The target was a DNA mimic protein DMP19 C-terminal domain-containing protein from Pirellulaceae, possibly represented here by a single domain. Its site was largely helical, with a leucine-rich hydrophobic surface alongside arginines, threonines and glutamates.

Target sequence: MIDDSDSELVGDTVERILKLHGNQLDIYSIPKPHQIVLAVNQAHARISNGGFQFLLERKDADFDLCTLMPESHATIGAEQAHRAFSRFLRGTLWIRPTSAISRPLNRLRLPLSMIKALLGFETADTLYFESSDETFRLLAEYVRANTGALPTG

Starting minibinder, 65 residues: SQLEQLLDVLDQLRALMKEDAGGDEAQDAAIDAFIADKKAFNREDDEIMEDFREAKRQGRPRIPR

In silico complex, binder last:
Amino acid sequence: MIDDSDSELVGDTVERILKLHGNQLDIYSIPKPHQIVLAVNQAHARISNGGFQFLLERKDADFDLCTLMPESHATIGAEQAHRAFSRFLRGTLWIRPTSAISRPLNRLRLPLSMIKALLGFETADTLYFESSDETFRLLAEYVRANTGALPTG
Amino acid sequence: SQLEQLLDVLDQLRALMKEDAGGDEAQDAAIDAFIADKKAFNREDDEIMEDFREAKRQGRPRIPR
Repeated sequence: MIDDSDSELVGDTVERILKLHGNQLDIYSIPKPHQIVLAVNQAHARISNGGFQFLLERKDADFDLCTLMPESHATIGAEQAHRAFSRFLRGTLWIRPTSAISRPLNRLRLPLSMIKALLGFETADTLYFESSDETFRLLAEYVRANTGALPTG
Repeated sequence: SQLEQLLDVLDQLRALMKEDAGGDEAQDAAIDAFIADKKAFNREDDEIMEDFREAKRQGRPRIPR
């Protein structure tokens, strides 16, 4: 269960970060603590709602933020969520354009359900779901420990 | 099982690659490496999931890493 004070703190901090940097946010140009808070908050929101498949199905500006997510979880001490990302990323290595088997595998035109089974991210989903409340608590703790580096209200 | 389904798909992939290329040692090696990696990955997944189910039955904390 997520504590209401944690939820309010994280939500307020995210809003202030976004307001501070504006609509044309270059995620790599803002302070590292801001990157971490945005990355973990976005991961929590997306993966808790739709699992890791949401990360594979993204086609928008959030791609750079997805790159930051594994390291950001490690930084806040969310080790089980970080392990979930490690399983997910290892499971997807073979679909990268540099993989020798990605093009032949695409020729099979497998149904999405079978692609999901072959990727094997059900374990990654489980690891993240079982740790999602702890991950959010750790994010709130990170915010409290870094108030000098994060926008205050 | 998911492993058996995976092996079936990979056999189909190998057959497709043989039809197109007429045999390519580098491609065969890449498929073999992929099969070996997915078998190891699936064994690790089964171990992780069994550890979670056992911890839940006993009321213990989740197993780290």

The binder began with its first helix against the target's Pro104 and nearby leucines, and its second running past target Trp94, Arg90 and Arg87 toward Thr126. All structures and binding changes described here were computed, not observed.

In round 1, predicted engagement of the target by the p.Ala40Trp variant waned relative to the starting design, the first baseline. Binder Ala40, in the second helix, had no lasting contact with the target. The bulky indole may have been hard to accommodate, but the variant could not be placed reliably, and it was dropped.

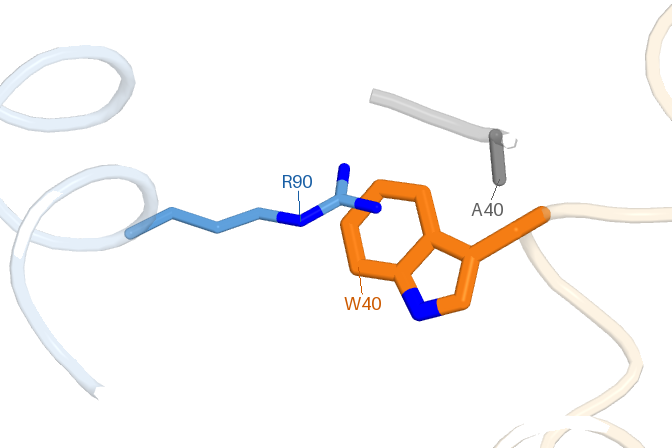
The p.Ala40Trp variant is laid onto the earlier pose near target Arg90, with the old side chain gray, the new one orange and the target blue. Each close-up shows one of several predicted models, with close polar atoms joined by dashes; a bond that most other predictions lack is treated as absent in the text.

In round 2, p.Arg65Gln was predicted to leave binding about unchanged. Neither side chain held on to the target from this position at the end of the binder's terminal loop, so the charge appeared dispensable. The baseline stood.

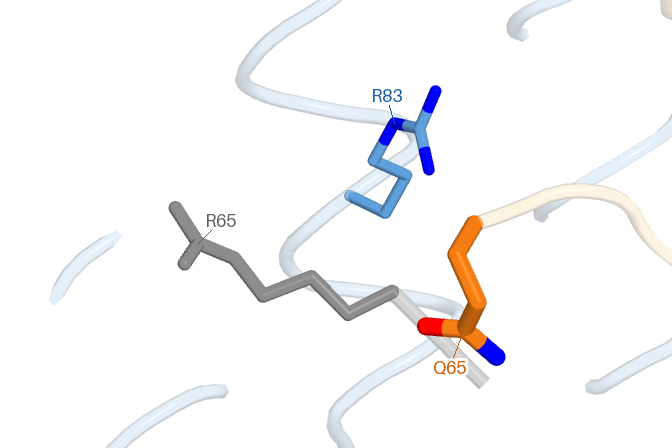
The p.Arg65Gln mutation is shown with target Arg83.

Round 3 combined p.Val9Phe + p.Phe41Ala + p.Met49Gln, and predicted affinity went down. Binder Val9 had rested on target Leu110, Met49 on target Thr126, and Phe41 across target Arg87, Arg90, Gly91 and Gly120. Glycines let an aromatic ring approach the backbone, and alanine could not fill that space. Crowding at position 9 or polarity at 49 might equally have mattered. No dependable pose emerged, and the set was discarded.

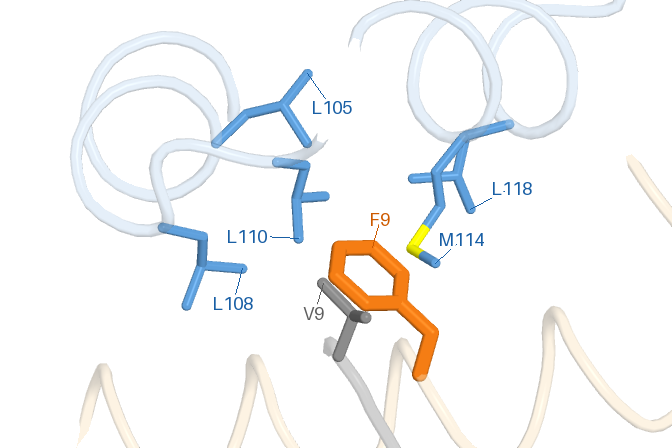
The p.Val9Phe mutation is shown among target Leu105, Leu108, Leu110, Met114 and Leu118.

For p.Ala30Asp + p.Phe34Leu + p.Pro64Asp, in round 4, the modelled interface bound much as before. Binder Ala30 had only grazed target Ala100 and Ile101, and Pro64 had no regular partner. Phe34 had lain against target Trp94 and Ile101, where leucine might preserve hydrophobic contact, although the variant's placement was uncertain. The baseline was retained.

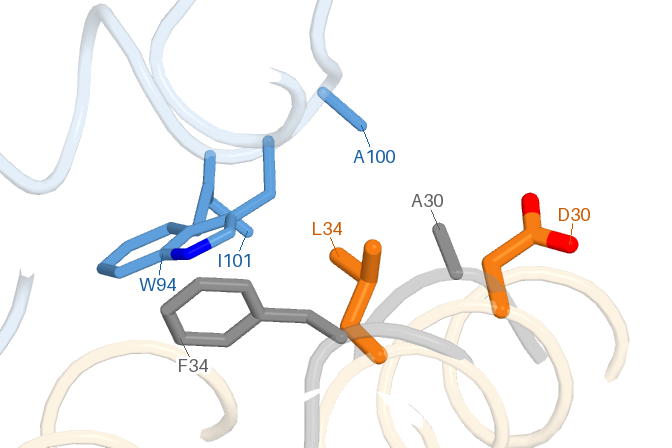
The p.Phe34Leu + p.Ala30Asp mutations are shown with target Trp94, Ala100 and Ile101.

The p.Leu6Glu variant of round 5, set against the baseline, was a stronger predicted binder. Leu6, in the first helix, had touched target Leu118, whereas glutamate found no stable partner. The binder shifted: Leu13 exchanged target Pro104 and Leu108 for Leu110 and Leu118, Met17 reached target Ile101, and Val9 left target Leu110. The benefit may therefore have come from repositioning of the helix. This variant became the baseline.

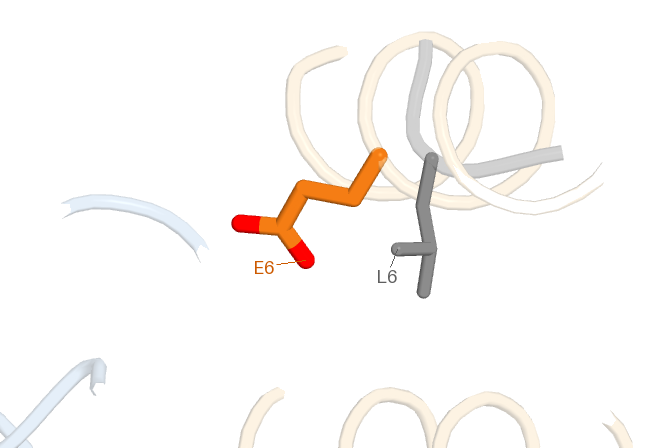
The p.Leu6Glu mutation is shown with the old binder laid onto the new pose and no target residue near enough to draw.

In round 6, predicted engagement by the p.Met49Ser variant fell sharply. From the second helix, Met49 had reached target Thr123 and Thr126. A long, flexible side chain can cover threonine methyl groups, and serine was probably too short and polar to do so. The variant had no well-defined pose and was rejected.

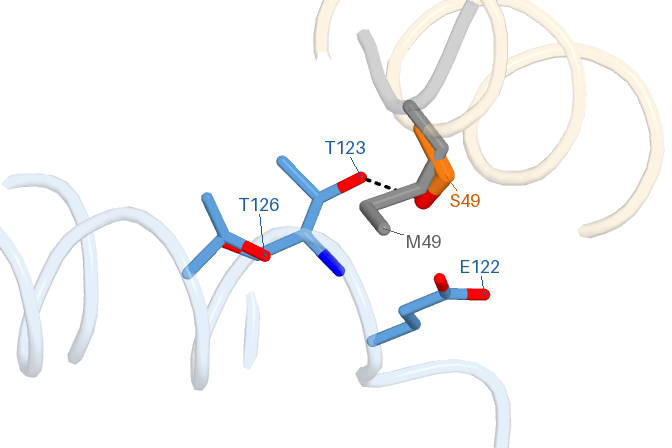
The p.Met49Ser mutation is shown with target Glu122, Thr123 and Thr126.

In round 7, p.Ile31Leu + p.Phe34Arg + p.Glu44Trp was predicted to weaken binding greatly. Binder Ile31 had merely brushed target Ile101, but Phe34 had nestled against target Trp94, Ile101 and Leu105, and Glu44 had formed salt bridges with target Arg87 and Arg90. Putting a charge into a hydrophobic patch and removing the arginines' acidic partner were both plausible costs. The new arrangement could not be established, and the baseline stood.

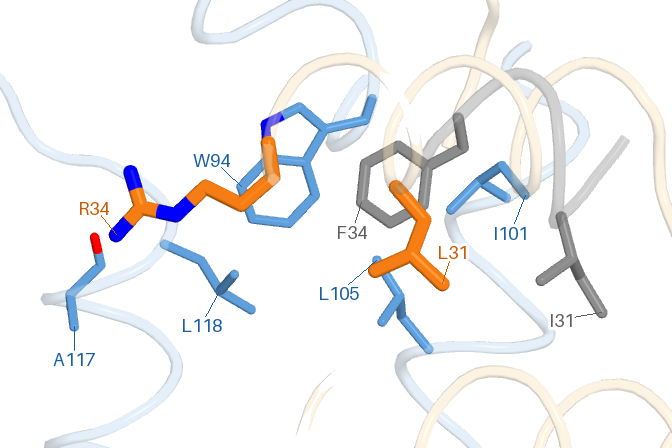
The p.Phe34Arg + p.Ile31Leu mutations are laid onto the earlier pose beside target Trp94, Ile101, Leu105, Ala117 and Leu118.

Round 8 introduced p.Lys38Arg, and predicted affinity rose greatly. Lys38, in the second helix, had touched target Leu118 and hydrogen-bonded to its backbone. Arginine instead bonded to the backbone of target Arg90 and Gly91 and lay against Trp94. Its flat guanidinium group can donate hydrogen bonds while resting on an aromatic ring, which probably suited this spot. The pose also moved, bringing binder Glu6 onto target Ala117 and Leu118 and Val9 back to target Leu110, while binder Leu13 and Met17 gave up some leucine contacts. The mutation joined p.Leu6Glu in the baseline.

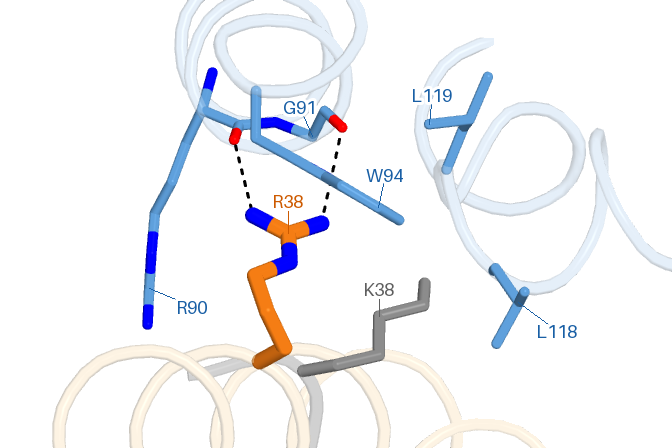
The p.Lys38Arg mutation is shown with target Arg90, Gly91, Trp94, Leu118 and Leu119.

For p.Leu16Trp + p.Asp37Leu + p.Arg62Asn, in round 9, the modelled interface bound far worse. Binder Leu16 had fitted against target Pro104, Arg107 and Leu108, and Asp37 had paired with target Arg90. In the binder's loop, Arg62 had made a salt bridge to target Glu130 and hydrogen bonds to its backbone and to Gln80. Lost charge pairing or excess bulk could have been responsible, but no trustworthy pose was available. None of the mutations was kept.

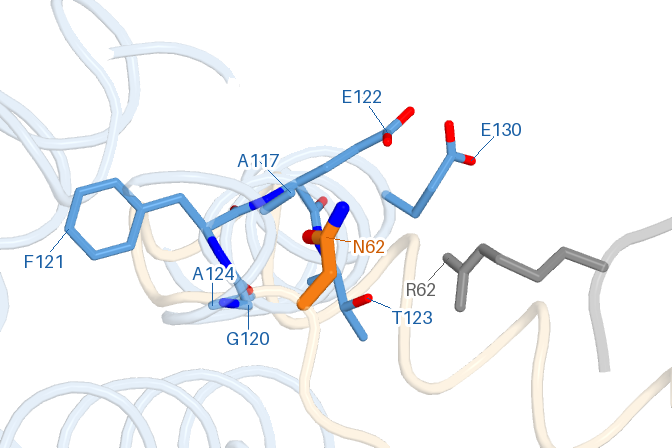
The p.Arg62Asn mutation is laid onto the earlier pose, with target residues including Glu122, Thr123 and Glu130.

The p.Met17Asp + p.Asp45Ser + p.Arg62Asn variant of round 10 was a far weaker predicted binder than the baseline. Binder Met17 had covered target Pro104, a nonpolar surface ill suited to a carboxylate. Asp45 had paired with target Arg87 and touched Thr123, and serine could not keep that salt bridge. Asn62 appeared again, but never alone, so its share of the loss was unknown. The pose was unresolved, and the set was dropped.

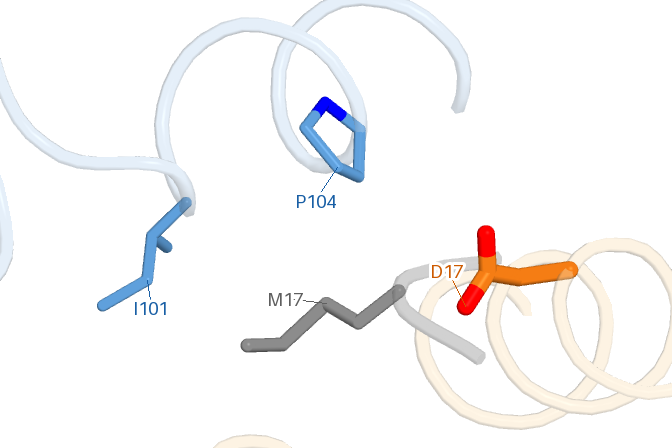
The p.Met17Asp mutation is laid onto the earlier pose beside target Ile101 and Pro104.

In round 11, predicted engagement by the p.Asp20Thr variant weakened. Asp20, in the first helix, had formed salt bridges with target Arg103 and Arg107. Threonine hydrogen-bonded to the backbone of target Pro104 and, through its own backbone, to Arg107. The binder shifted, gaining contacts through Leu13, Met17 and Gln27 but losing packing through Glu6 and Val9. Neutral hydrogen bonds apparently did not make up for charge pairing, and Asp20 stayed.

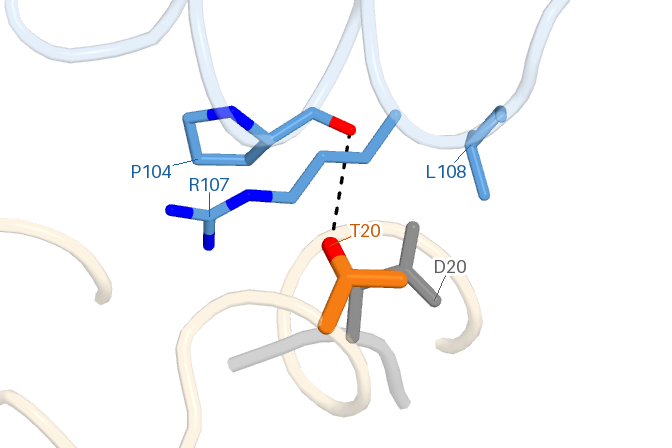
The p.Asp20Thr mutation is shown with target Pro104, Arg107 and Leu108, the old binder laid onto the new pose.

In round 12, p.Val9Ile + p.Asp45Asn + p.Arg62Phe was predicted to strengthen binding. Isoleucine, one carbon larger, kept valine's contacts with target Leu110 and Met114 and added Leu118. Binder Asn45 replaced the salt bridge to target Arg87 with a hydrogen bond and stayed on Thr123. Binder Phe62 traded polar bonds for packing against target Leu127 and Glu130. Elsewhere, binder Lys56 paired with target Glu130 and Pro64 met target Gln80, although Glu6 and Phe41 lost some packing and Arg38 approached the like charge of target Arg90. Better hydrophobic coverage may have outweighed these costs, but no single mutation could be credited. All three entered the baseline.

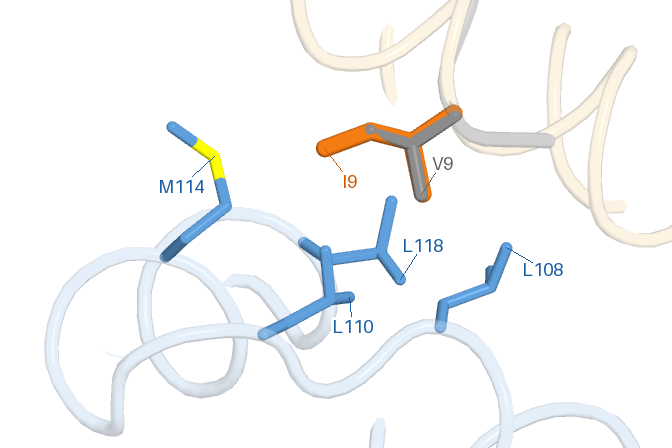
The p.Val9Ile mutation is shown with target Leu108, Leu110, Met114 and Leu118.

Round 13 introduced p.Leu10Tyr, and predicted affinity stayed about level. Like Leu10 in the first helix, tyrosine rested on target Leu118, and it added a hydrogen bond to that residue's backbone. Binder Glu6 and Arg38 also gained contacts. These additions did not explain the flat result, and Leu10 was retained.

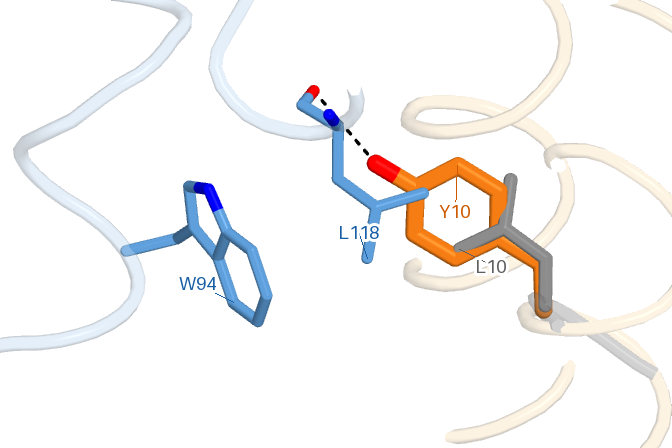
The p.Leu10Tyr mutation is shown with target Trp94 and Leu118.

For p.Phe52Arg, in round 14, the modelled interface bound worse. Both side chains lay against target Thr126 and Glu130 from the second helix, and arginine added a salt bridge to the latter. Binder Phe41 regained target Gly120, but Phe62 lost target Glu130 and Asn42 lost its bond to the backbone of target Leu118. The new charge pair may have offered too little to offset that disturbance. Phe52 stayed.

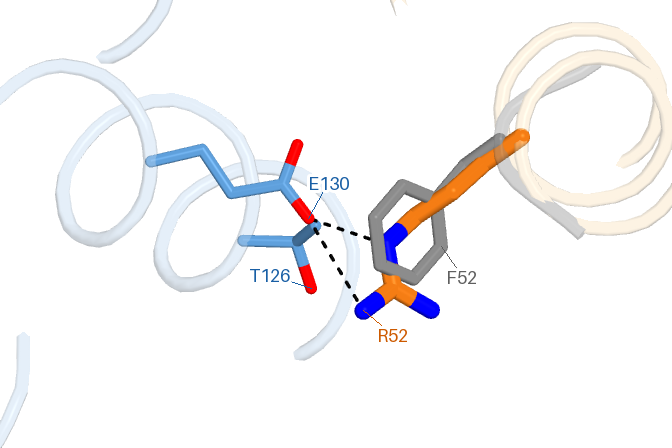
The p.Phe52Arg mutation is shown with target Thr126 and Glu130.

The p.Ile9Val + p.Met49Arg + p.Pro64Arg variant of round 15 was a weaker predicted binder than the baseline. Binder Val9 no longer reached target Leu118. Met49 had spanned target Glu122, Thr123 and Thr126, whereas arginine only skimmed Thr123. Position 64 exchanged packing on target Gln80 and Leu127 for a hydrogen bond from its backbone to Gln80, and binder Asn42 and Lys56 lost polar contacts. Reduced packing was a plausible shared cause, and the set was discarded.

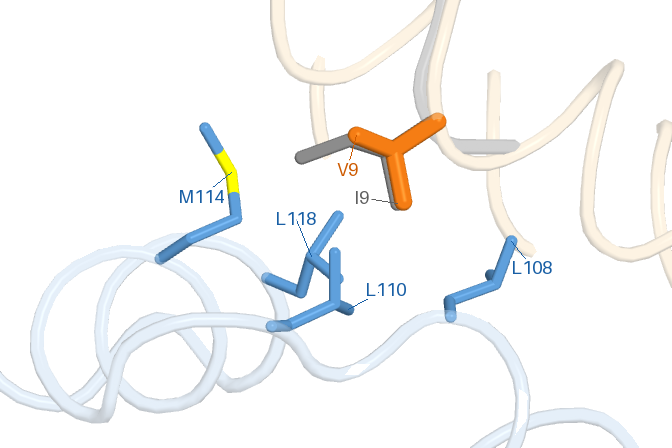
The p.Ile9Val mutation is shown with target Leu108, Leu110, Met114 and Leu118.

In round 16, predicted engagement by the p.Leu16Thr variant persisted essentially unchanged. The smaller threonine kept target Pro104 but let go of Arg107 and Leu108, and binder Lys56 lost its salt bridge to target Glu130. Those contacts seemingly contributed little, and the baseline stood.

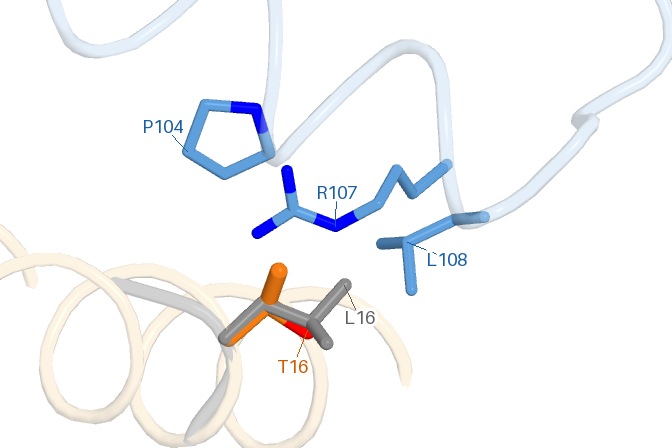
The p.Leu16Thr mutation is shown with target Pro104, Arg107 and Leu108.

The best design was thus the baseline from round 12, carrying p.Leu6Glu + p.Val9Ile + p.Lys38Arg + p.Asp45Asn + p.Arg62Phe. It was predicted to bind far better than the start, with a confidently modelled interface.

Final sequence: SQLEQELDILDQLRALMKEDAGGDEAQDAAIDAFIADRKAFNRENDEIMEDFREAKRQGRPFIPR

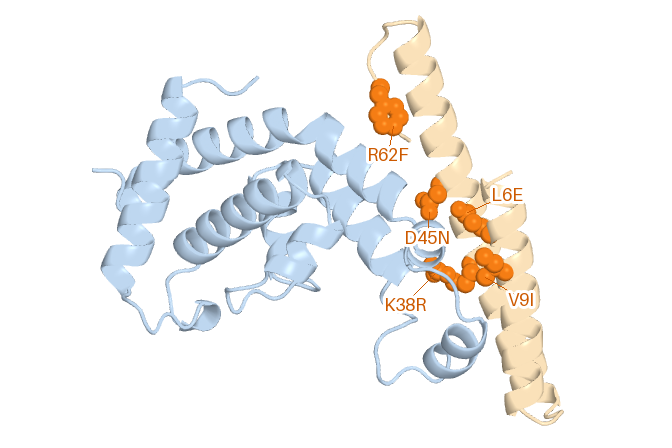
The final complex is shown with the target pale blue, the binder pale orange and side chains that differ from the start as orange spheres.

Overall, the predictions favored a binder that met the target's nonpolar surface with Ile9, Leu10, Leu13, Met17 and Phe34, and laid Phe41 over target Arg87, Arg90 and Gly91. Single mutations gave the clearest preferences: arginine at 38 for the backbone beside target Trp94, methionine at 49 over the target's threonines, aspartate at 20 facing target Arg107, phenylalanine over arginine at 52, and glutamate over leucine at 6. Combined mutations suggested, less firmly, acids at 37 and 44 and a hydrogen-bonding residue at 45 for target Arg87 and Arg90, with an aromatic ring at 62 against target Leu127. Binder positions 10, 16 and 65 tolerated the substitutions tried there singly. The predictions disfavored tryptophan at 40, shortening Met49, removing the acid at 20 and, more tentatively, placing charges at the hydrophobic positions 17, 34 and 49. An added hydrogen bond or salt bridge was not in itself enough to raise predicted affinity.